Nanobody mutations and predicted binding to DinB

The target is damage-inducible protein DinB: MSELLTPETLLAHWQGHRRLTRRVIEAFPDDQLFSFSIGGMRPFGRLGWEMAGTVANTLHALEHDDWTGKGVDAGERTNTKAALLDVWDAGTARLNAEFPSYSAQYLATEQDMAWGRGSPMRFLLYQIDNEVHHRGQGYVYLRALGIEPPPFYVR

The starting nanobody, numbered sequentially along its chain, is: QVQLQESGGGLVQPGGSLRLSCAASGFTSDYDTMSWVRQAPGEGREWVSVIALSTGSTYYVDSVKGRFTIARDNVKNTLYLLMDSLKSDDTAVYYCAKTSVDEEGTVRQYWGQGTQVTVSS

Folding the sequences together gives this model.
């Protein structure tokens, strides 16, 4: 059955979105990435930290088989584009290195999670959905700054 | 074909230091990642440290942060793990791994044979 979502295709899908989100981060002026927002929403740099943290939390949950919502402790963070991209790129490398070690059977197994009954695969899809949602906000911010965002369909 | 060979393991006392080396040969791309992975007897594999070759960005598992340093020498195509302040819990076989991703998103991993690190008082 070649139509099933495999760990390999799920990883490729996530990394494709992460490449596009990375380009959006890069497109912000350095001095506005962590300061500019609209309507009392968070600046895109802060959303970037949340999305980067999602990778760390997901890998922690996978490594420990711990879906209770217990994430990793946040370390010290410097609100600069360079620091965010450094953590982003480490996350890219970690996903490529670590994620292939988890079986399709494990990722598909229903279990009790902090968010309700579900599977690691459904949780990962939610994290990708959340990234896409936040990236859409970044597009609105870039347009408000007079900057053309990257093409949304090129990943 | 990518080949990886680790060296530098051995027996050390707690608080001691070791430097592991991983000589790599074969194809390298901008998306390649190199890693140190350890496995103690009867335990699962633990990803100790990861480095993205294109950017130099690094990751360390919390248990080794501040004690271990991953580094590479692009001229010699060699990956290092500098281990300081070693503890008995660091006792394991340490593997070097290289992960490449092609344009279609296919992930390929290559593993060395491993080198034993034993921390014993």
């Amino acid at each position: 059955m070649s139509e099933l979502l495999t760990p390999e295709t799920l990883l490729a899908h996530w990394q494709g979105h992460r490449r596009l989100t990375r380009r959006v981060i890069e497109a912000f002026p350095d001095d506005q990435l962590f300061s500019f927002s609209i309507g009392g929403m968070r600046p895109f740099g802060r959303l970037g930290w949340e999305m980067a943290g999602t990778v760390a939390n997901t890998l922690h949950a996978l490594e420990h088989d711990d879906w209770t919502g217990k994430g990793v402790d946040a370390g010290e963070r410097t609100n600069t584009k360079a620091a965010l991209l450094d953590v982003w790129d480490a996350g890219t490398a970690r996903l490529n290195a670590e994620f292939p070690s988890y079986s399709a059977q494990y990722l598909a197994t229903e279990q009790d999670m902090a968010w309700g009954r579900g599977s690691p695969m459904r949780f990962l899809l939610y994290q990708i959905d959340n990234e896409v949602h936040h990236r859409g906000q970044g597009y609105v911010y870039l347009r408000a700054l007079g900057i053309e965002p990257p093409p949304f369909y090129v990943r | 074909q990518v080949q990886l060979q680790e060296s530098g393991g051995g027996l050390v006392q707690p608080g001691g230091s070791l430097r592991l080396s991983c000589a790599a040969s074969g194809f390298t791309s901008d998306y390649d990642t190199m890693s140190w992975v350890r496995q103690a007897p009867g335990e699962g594999r633990e990803w100790v440290s990861v480095i993205a070759l294109s950017t130099g960005s690094t990751y360390y598992v919390d248990s080794v942060k501040g004690r271990f340093t991953i580094a590479r020498d692009n001229v010699k195509n060699t990956l290092y793990l500098l281990m300081d302040s070693l503890k008995s819990d660091d006792t394991a076989v340490y593997y070097c791994a290289k992960t490449s991703v092609d344009e279609e998103g296919t992930v390929r991993q290559y593993w060395g044979q491993g080198t034993q690190v034993t921390v014993s008082s």

All structures and outcomes here are computed predictions, not laboratory measurements.

Does the p.Ala52Val design show higher predicted affinity than the starting nanobody, the first reference? No, much lower. Ala52, in the binder's CDR2, only grazes target Asp89 and Ala93, and with valine there is no reliable model of the complex. The branched side chain may need more room than the target helix leaves.

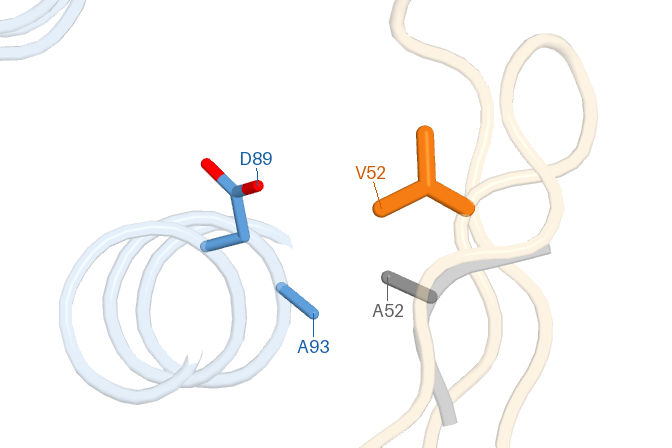
The p.Ala52Val site is shown with target Asp89 and Ala93, with the old side chain gray, the new one orange and target residues blue. Here and below, any dashes link polar atoms that lie close in one sampled model; the text counts only contacts that most of the models share.

Does p.Tyr59Asp help, hurt or make no difference? It is predicted to hurt badly. Tyr59 in CDR2 lies against target Arg94 and hydrogen-bonds to it, whereas the aspartate design finds no convincing placement. Although aspartate could pair with arginine, its charge apparently cannot replace the ring's reach and surface.

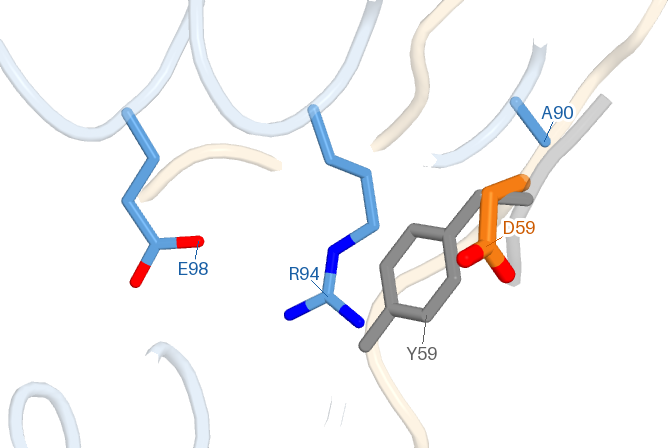
The p.Tyr59Asp site is shown with target Ala90, Arg94 and Glu98.

Would p.Thr55Arg be expected to bind less well than the reference? Yes, weaker binding is predicted. Thr55 in CDR2 rests on target Asp89. Arginine keeps that contact and adds a salt bridge, but it also approaches the positive target Arg22, and binder Val50 loses contact with target Arg94. These costs may outweigh the new charge pair.

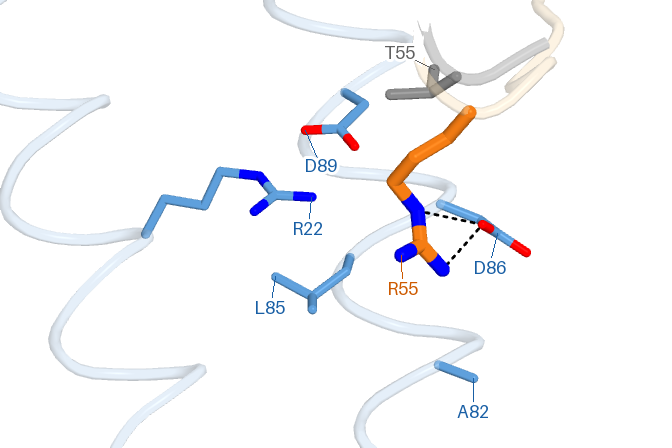
The p.Thr55Arg site is shown with target Arg22, Ala82, Leu85, Asp86 and Asp89.

Would p.Thr33Val + p.Thr106Asn disrupt binding? No, predicted binding improves, and this design becomes the reference. In CDR1, Thr33 meets only target Ala93, while valine also reaches Asn96 and Ala97. Exchanging a hydroxyl for a methyl plausibly suits this alanine-rich helix face. In CDR3, Thr106 skims target Glu8, and asparagine has no lasting contact. Binder Val50 also parts from target Arg94. The contacts point to valine, but this pair alone cannot assign the credit.

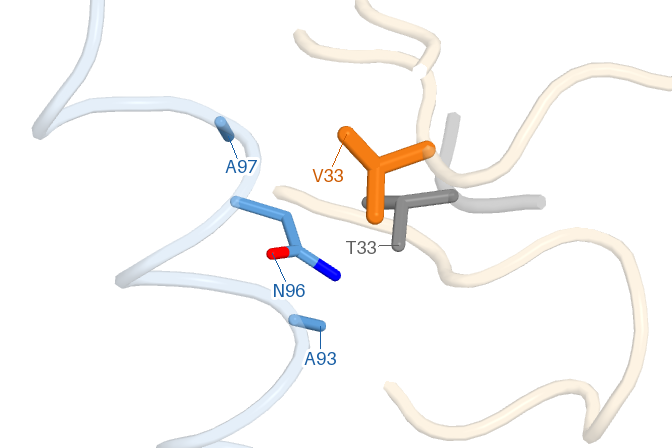
The p.Thr33Val site is shown with target Ala93, Asn96 and Ala97.

What happens to binding with p.Ser35Gln + p.Ser57Arg? It is predicted to fall sharply. Ser35 in CDR1 just reaches target Ala97, and Ser57 in CDR2 sits against target Asp89. With both enlarged, no dependable complex emerges. Crowding against the helix is plausible, though either mutation could be responsible.

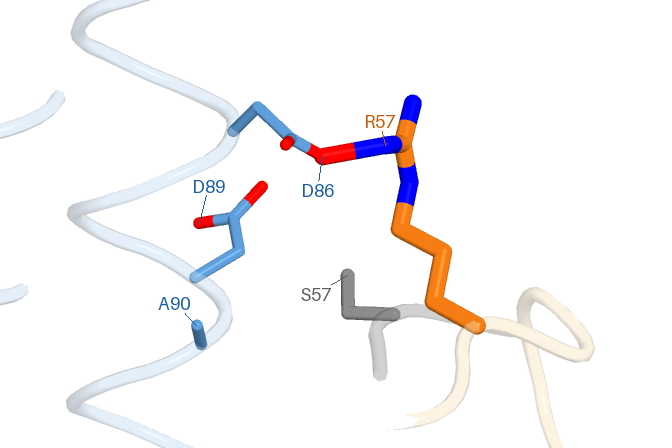
The p.Ser57Arg site is shown with target Asp86, Asp89 and Ala90.

Does p.Asp32Ser + p.Gly105Tyr enhance predicted affinity over the reference? No, modelled affinity is greatly diminished. Asp32 in CDR1 brushes target Asn96, Gly105 in CDR3 brushes target Glu8, and the new design cannot be placed with confidence. Such faint contacts explain little, so altered loop shape is one possibility.

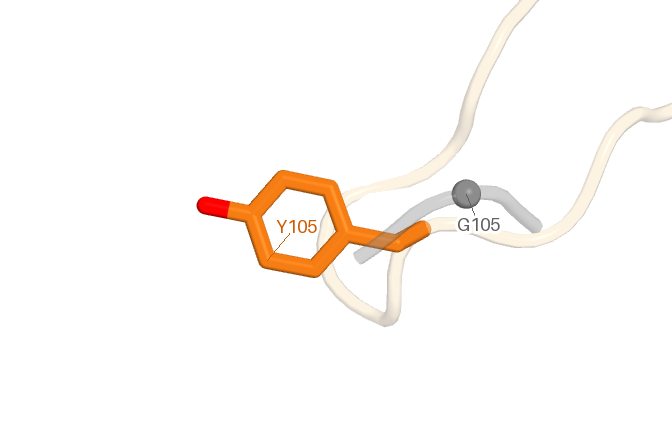
The p.Gly105Tyr site is shown with the variant laid onto the reference pose and no target residue near enough to draw.

Is p.Val33Met + p.Thr99Leu helpful, harmful or neutral? Very harmful, by prediction. Binder Val33 fits against target Ala93, Asn96 and Ala97, and Thr99 in CDR3 also meets that Asn96. The larger replacements yield no trustworthy binding arrangement, perhaps because they overfill a snug patch.

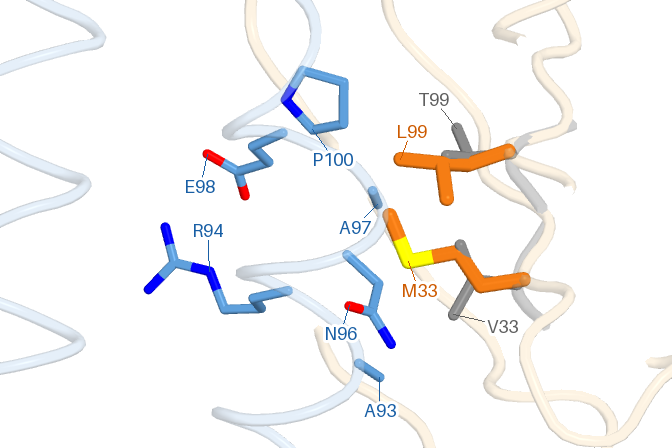
The p.Val33Met + p.Thr99Leu variant is laid onto the reference pose, with target Ala93, Asn96 and Ala97 among the residues drawn.

Is p.Thr99Leu alone expected to bind less well than the reference? Yes, far weaker binding is predicted. Binder Thr99 leans on target Asn96, and leucine by itself leaves the complex uncertain, suggesting that this position needs threonine's compactness or its hydroxyl. It could account for the preceding result, so the effect of methionine at binder position 33 remains unknown.

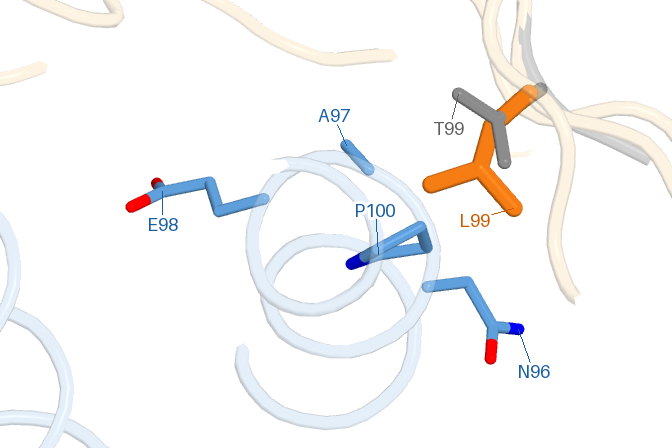
The p.Thr99Leu variant is laid onto the reference pose beside target Asn96, Ala97, Glu98 and Pro100.

Would p.Val107Ser disrupt binding to the target? No, it enhances predicted binding and joins the reference. Val107 in CDR3 contacts target Glu8 and Pro100, while serine keeps only the proline. A small polar group may be more comfortable than a hydrophobic one near the glutamate, even though it touches less of the target.

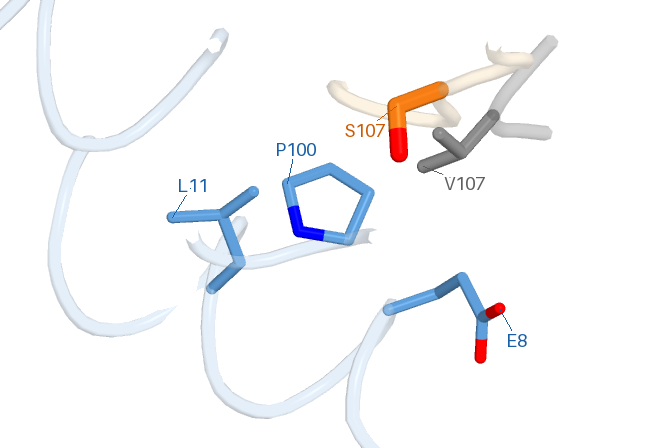
The p.Val107Ser site is shown with target Glu8, Leu11 and Pro100.

What happens to binding when p.Asn106Thr is introduced? Computed binding stays about level, so the reference keeps Asn106. That asparagine has no persistent target partner, while the restored threonine skims target Glu8, and binder Val101 gains contact with target Leu11. This neutral reversal suggests that Val33 supplied the earlier paired improvement.

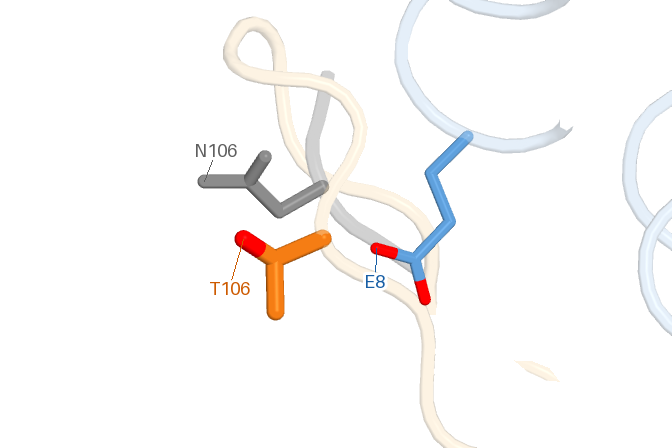
The p.Asn106Thr site is shown with target Glu8.

Does the p.Ser35Asp + p.Ala52Tyr design have greater computed affinity than the reference? No, its predicted affinity is far lower. Binder Ser35 and Ala52 lightly touch target Ala97 and Ala93, respectively, and their replacements leave no credible docked structure. Neither mutation is isolated here, but the result agrees with the limited room that valine at position 52 suggests.

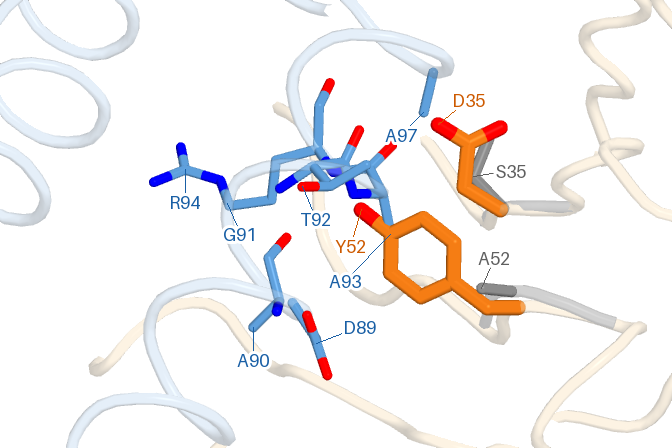
The p.Ser35Asp + p.Ala52Tyr variant is laid onto the reference pose, with target Asp89, Ala93, Arg94 and Ala97 among the residues drawn.

Does p.Arg108Glu help, hurt or leave binding unchanged? It helps in the prediction and is carried into the reference. Neither side chain at this CDR3 position holds a steady target contact. Elsewhere, binder Val101 gains packing with target Leu11 and binder Gln109 gains a hydrogen bond to target Ser101, while binder Thr99 loses target Asn96. The charge reversal may act indirectly, by changing how the loop settles.

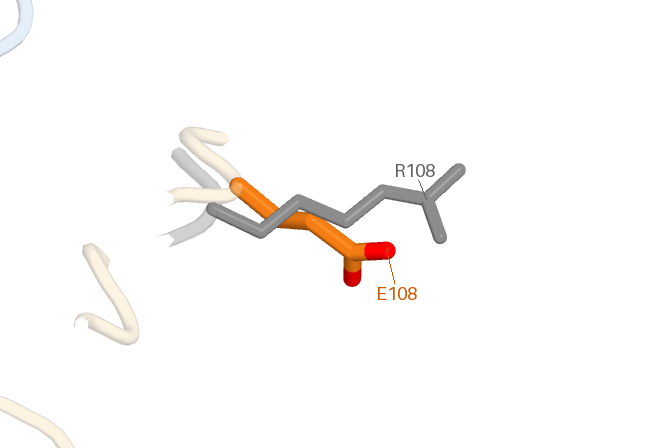
The p.Arg108Glu site is shown with no target residue near enough to draw.

Would p.Gly105Arg be expected to bind less well than the reference? Yes, much weaker binding is predicted. Binder Gly105 lies at the fringe of target Glu8 and Ala12, and arginine leaves the binding mode unresolved. The nearby glutamate might seem a natural partner, but glycine's small size or backbone freedom probably matters more.

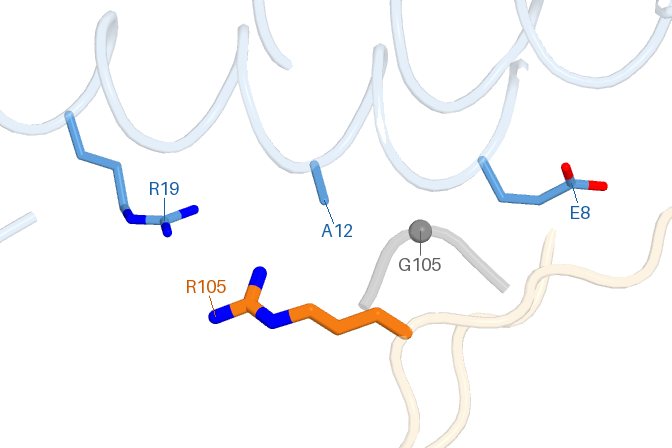
The p.Gly105Arg variant is laid onto the reference pose beside target Glu8, Ala12 and Arg19.

Would p.Gly105Lys disrupt binding? Yes, modelled binding is severely disrupted. Lysine gives up glycine's light touch on target Glu8 and Ala12 and finds no stable partner. Binder Val101 also loses target Leu11, and binder Gln109 loses its hydrogen bond to target Ser101. Losses on both sides of the mutation suggest that CDR3 shifts.

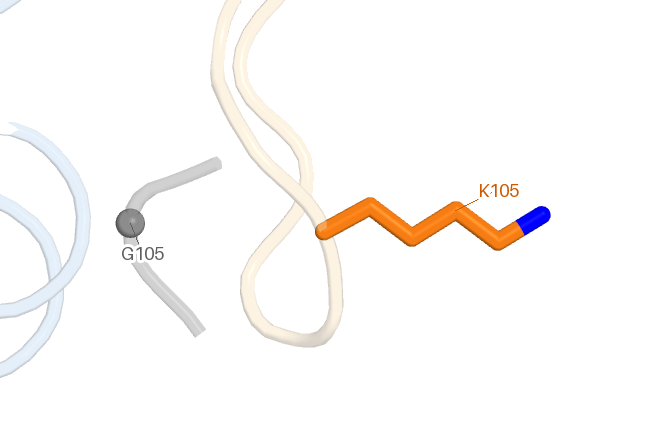
The p.Gly105Lys site is shown with the old binder laid onto the new pose and no target residue near enough to draw.

How does binding respond to p.Val101Gln + p.Gln109Trp? It decreases steeply in the prediction. In CDR3, Val101 nestles against target Leu11 and Asn96, while Gln109 hydrogen-bonds to target Ser101 and the backbone of target Ala97. The new design has no well-defined placement. One mutation makes a hydrophobic contact polar and the other removes a bonding amide, so either could explain the drop.

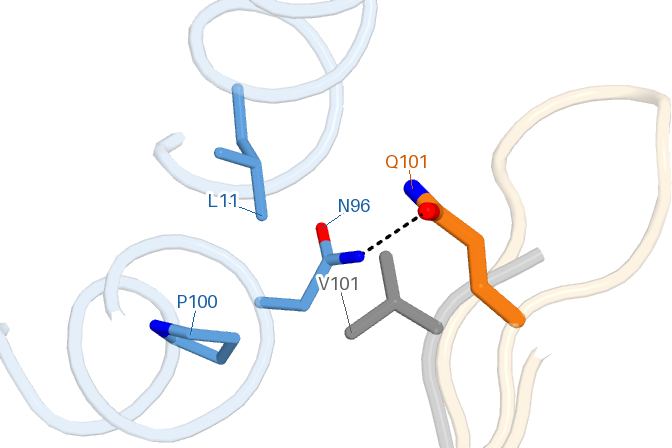
The p.Val101Gln site is shown with target Leu11, Asn96 and Pro100.

Does p.Glu104Leu raise modelled affinity above the reference? No, predicted affinity is comparable, and Glu104 stays. This CDR3 glutamate makes only glancing contact with target Glu8, Thr9 and Ala12, and leucine likewise just reaches Glu8 and Ala12. The position seems too peripheral for this exchange to matter.

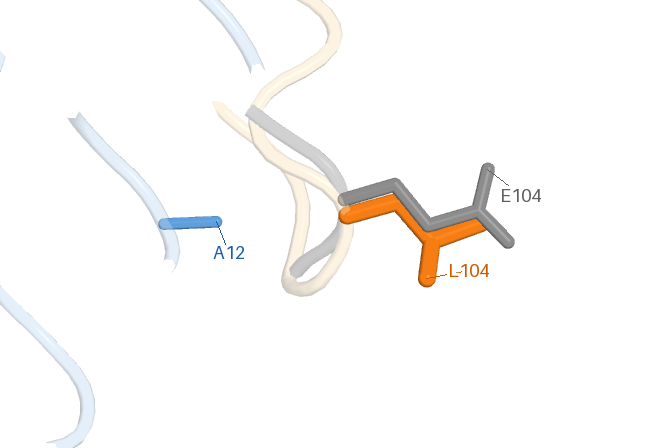
The p.Glu104Leu site is shown with target Ala12.

The best design overall carries p.Thr33Val + p.Thr106Asn + p.Val107Ser + p.Arg108Glu. It is predicted to bind far better than the start, with a confidently modelled interface.

Its sequence is: QVQLQESGGGLVQPGGSLRLSCAASGFTSDYDVMSWVRQAPGEGREWVSVIALSTGSTYYVDSVKGRFTIARDNVKNTLYLLMDSLKSDDTAVYYCAKTSVDEEGNSEQYWGQGTQVTVSS

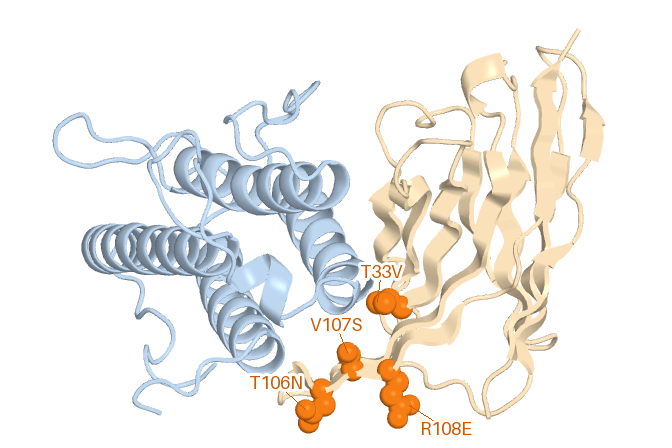
The whole final complex is shown with the target pale blue, the binder pale orange and side chains that differ from the start as orange spheres.

The predictions favor compact side chains against the target helix that runs through Asp89, Ala93 and Ala97. Binder Val33 and Val50 supply small hydrophobic surfaces for its alanines, while Ser57 and Thr99 offer short polar groups to target Asp89 and Ala97, respectively. Larger rings have their own places: binder Tyr59 lies against target Arg94, and framework Trp47 against target Glu63 and Glu98. The roles of Val50 and Trp47 rest on modelled contacts alone, since neither is mutated.

In CDR3, the favored arrangement sets hydrophobic Val101 against target Leu11 and Asn96, small polar Ser107 against target Pro100, and the amide of Gln109 in hydrogen bonds with target Ser101 and the Ala97 backbone. Glycine is preferred at binder position 105 and glutamate over arginine at 108, while 104 and 106 tolerate the exchanges tried. The predictions argue against added bulk at binder positions 52 and 99, aspartate at 59, and long positive side chains at 55 or 105, even with an acidic target residue nearby.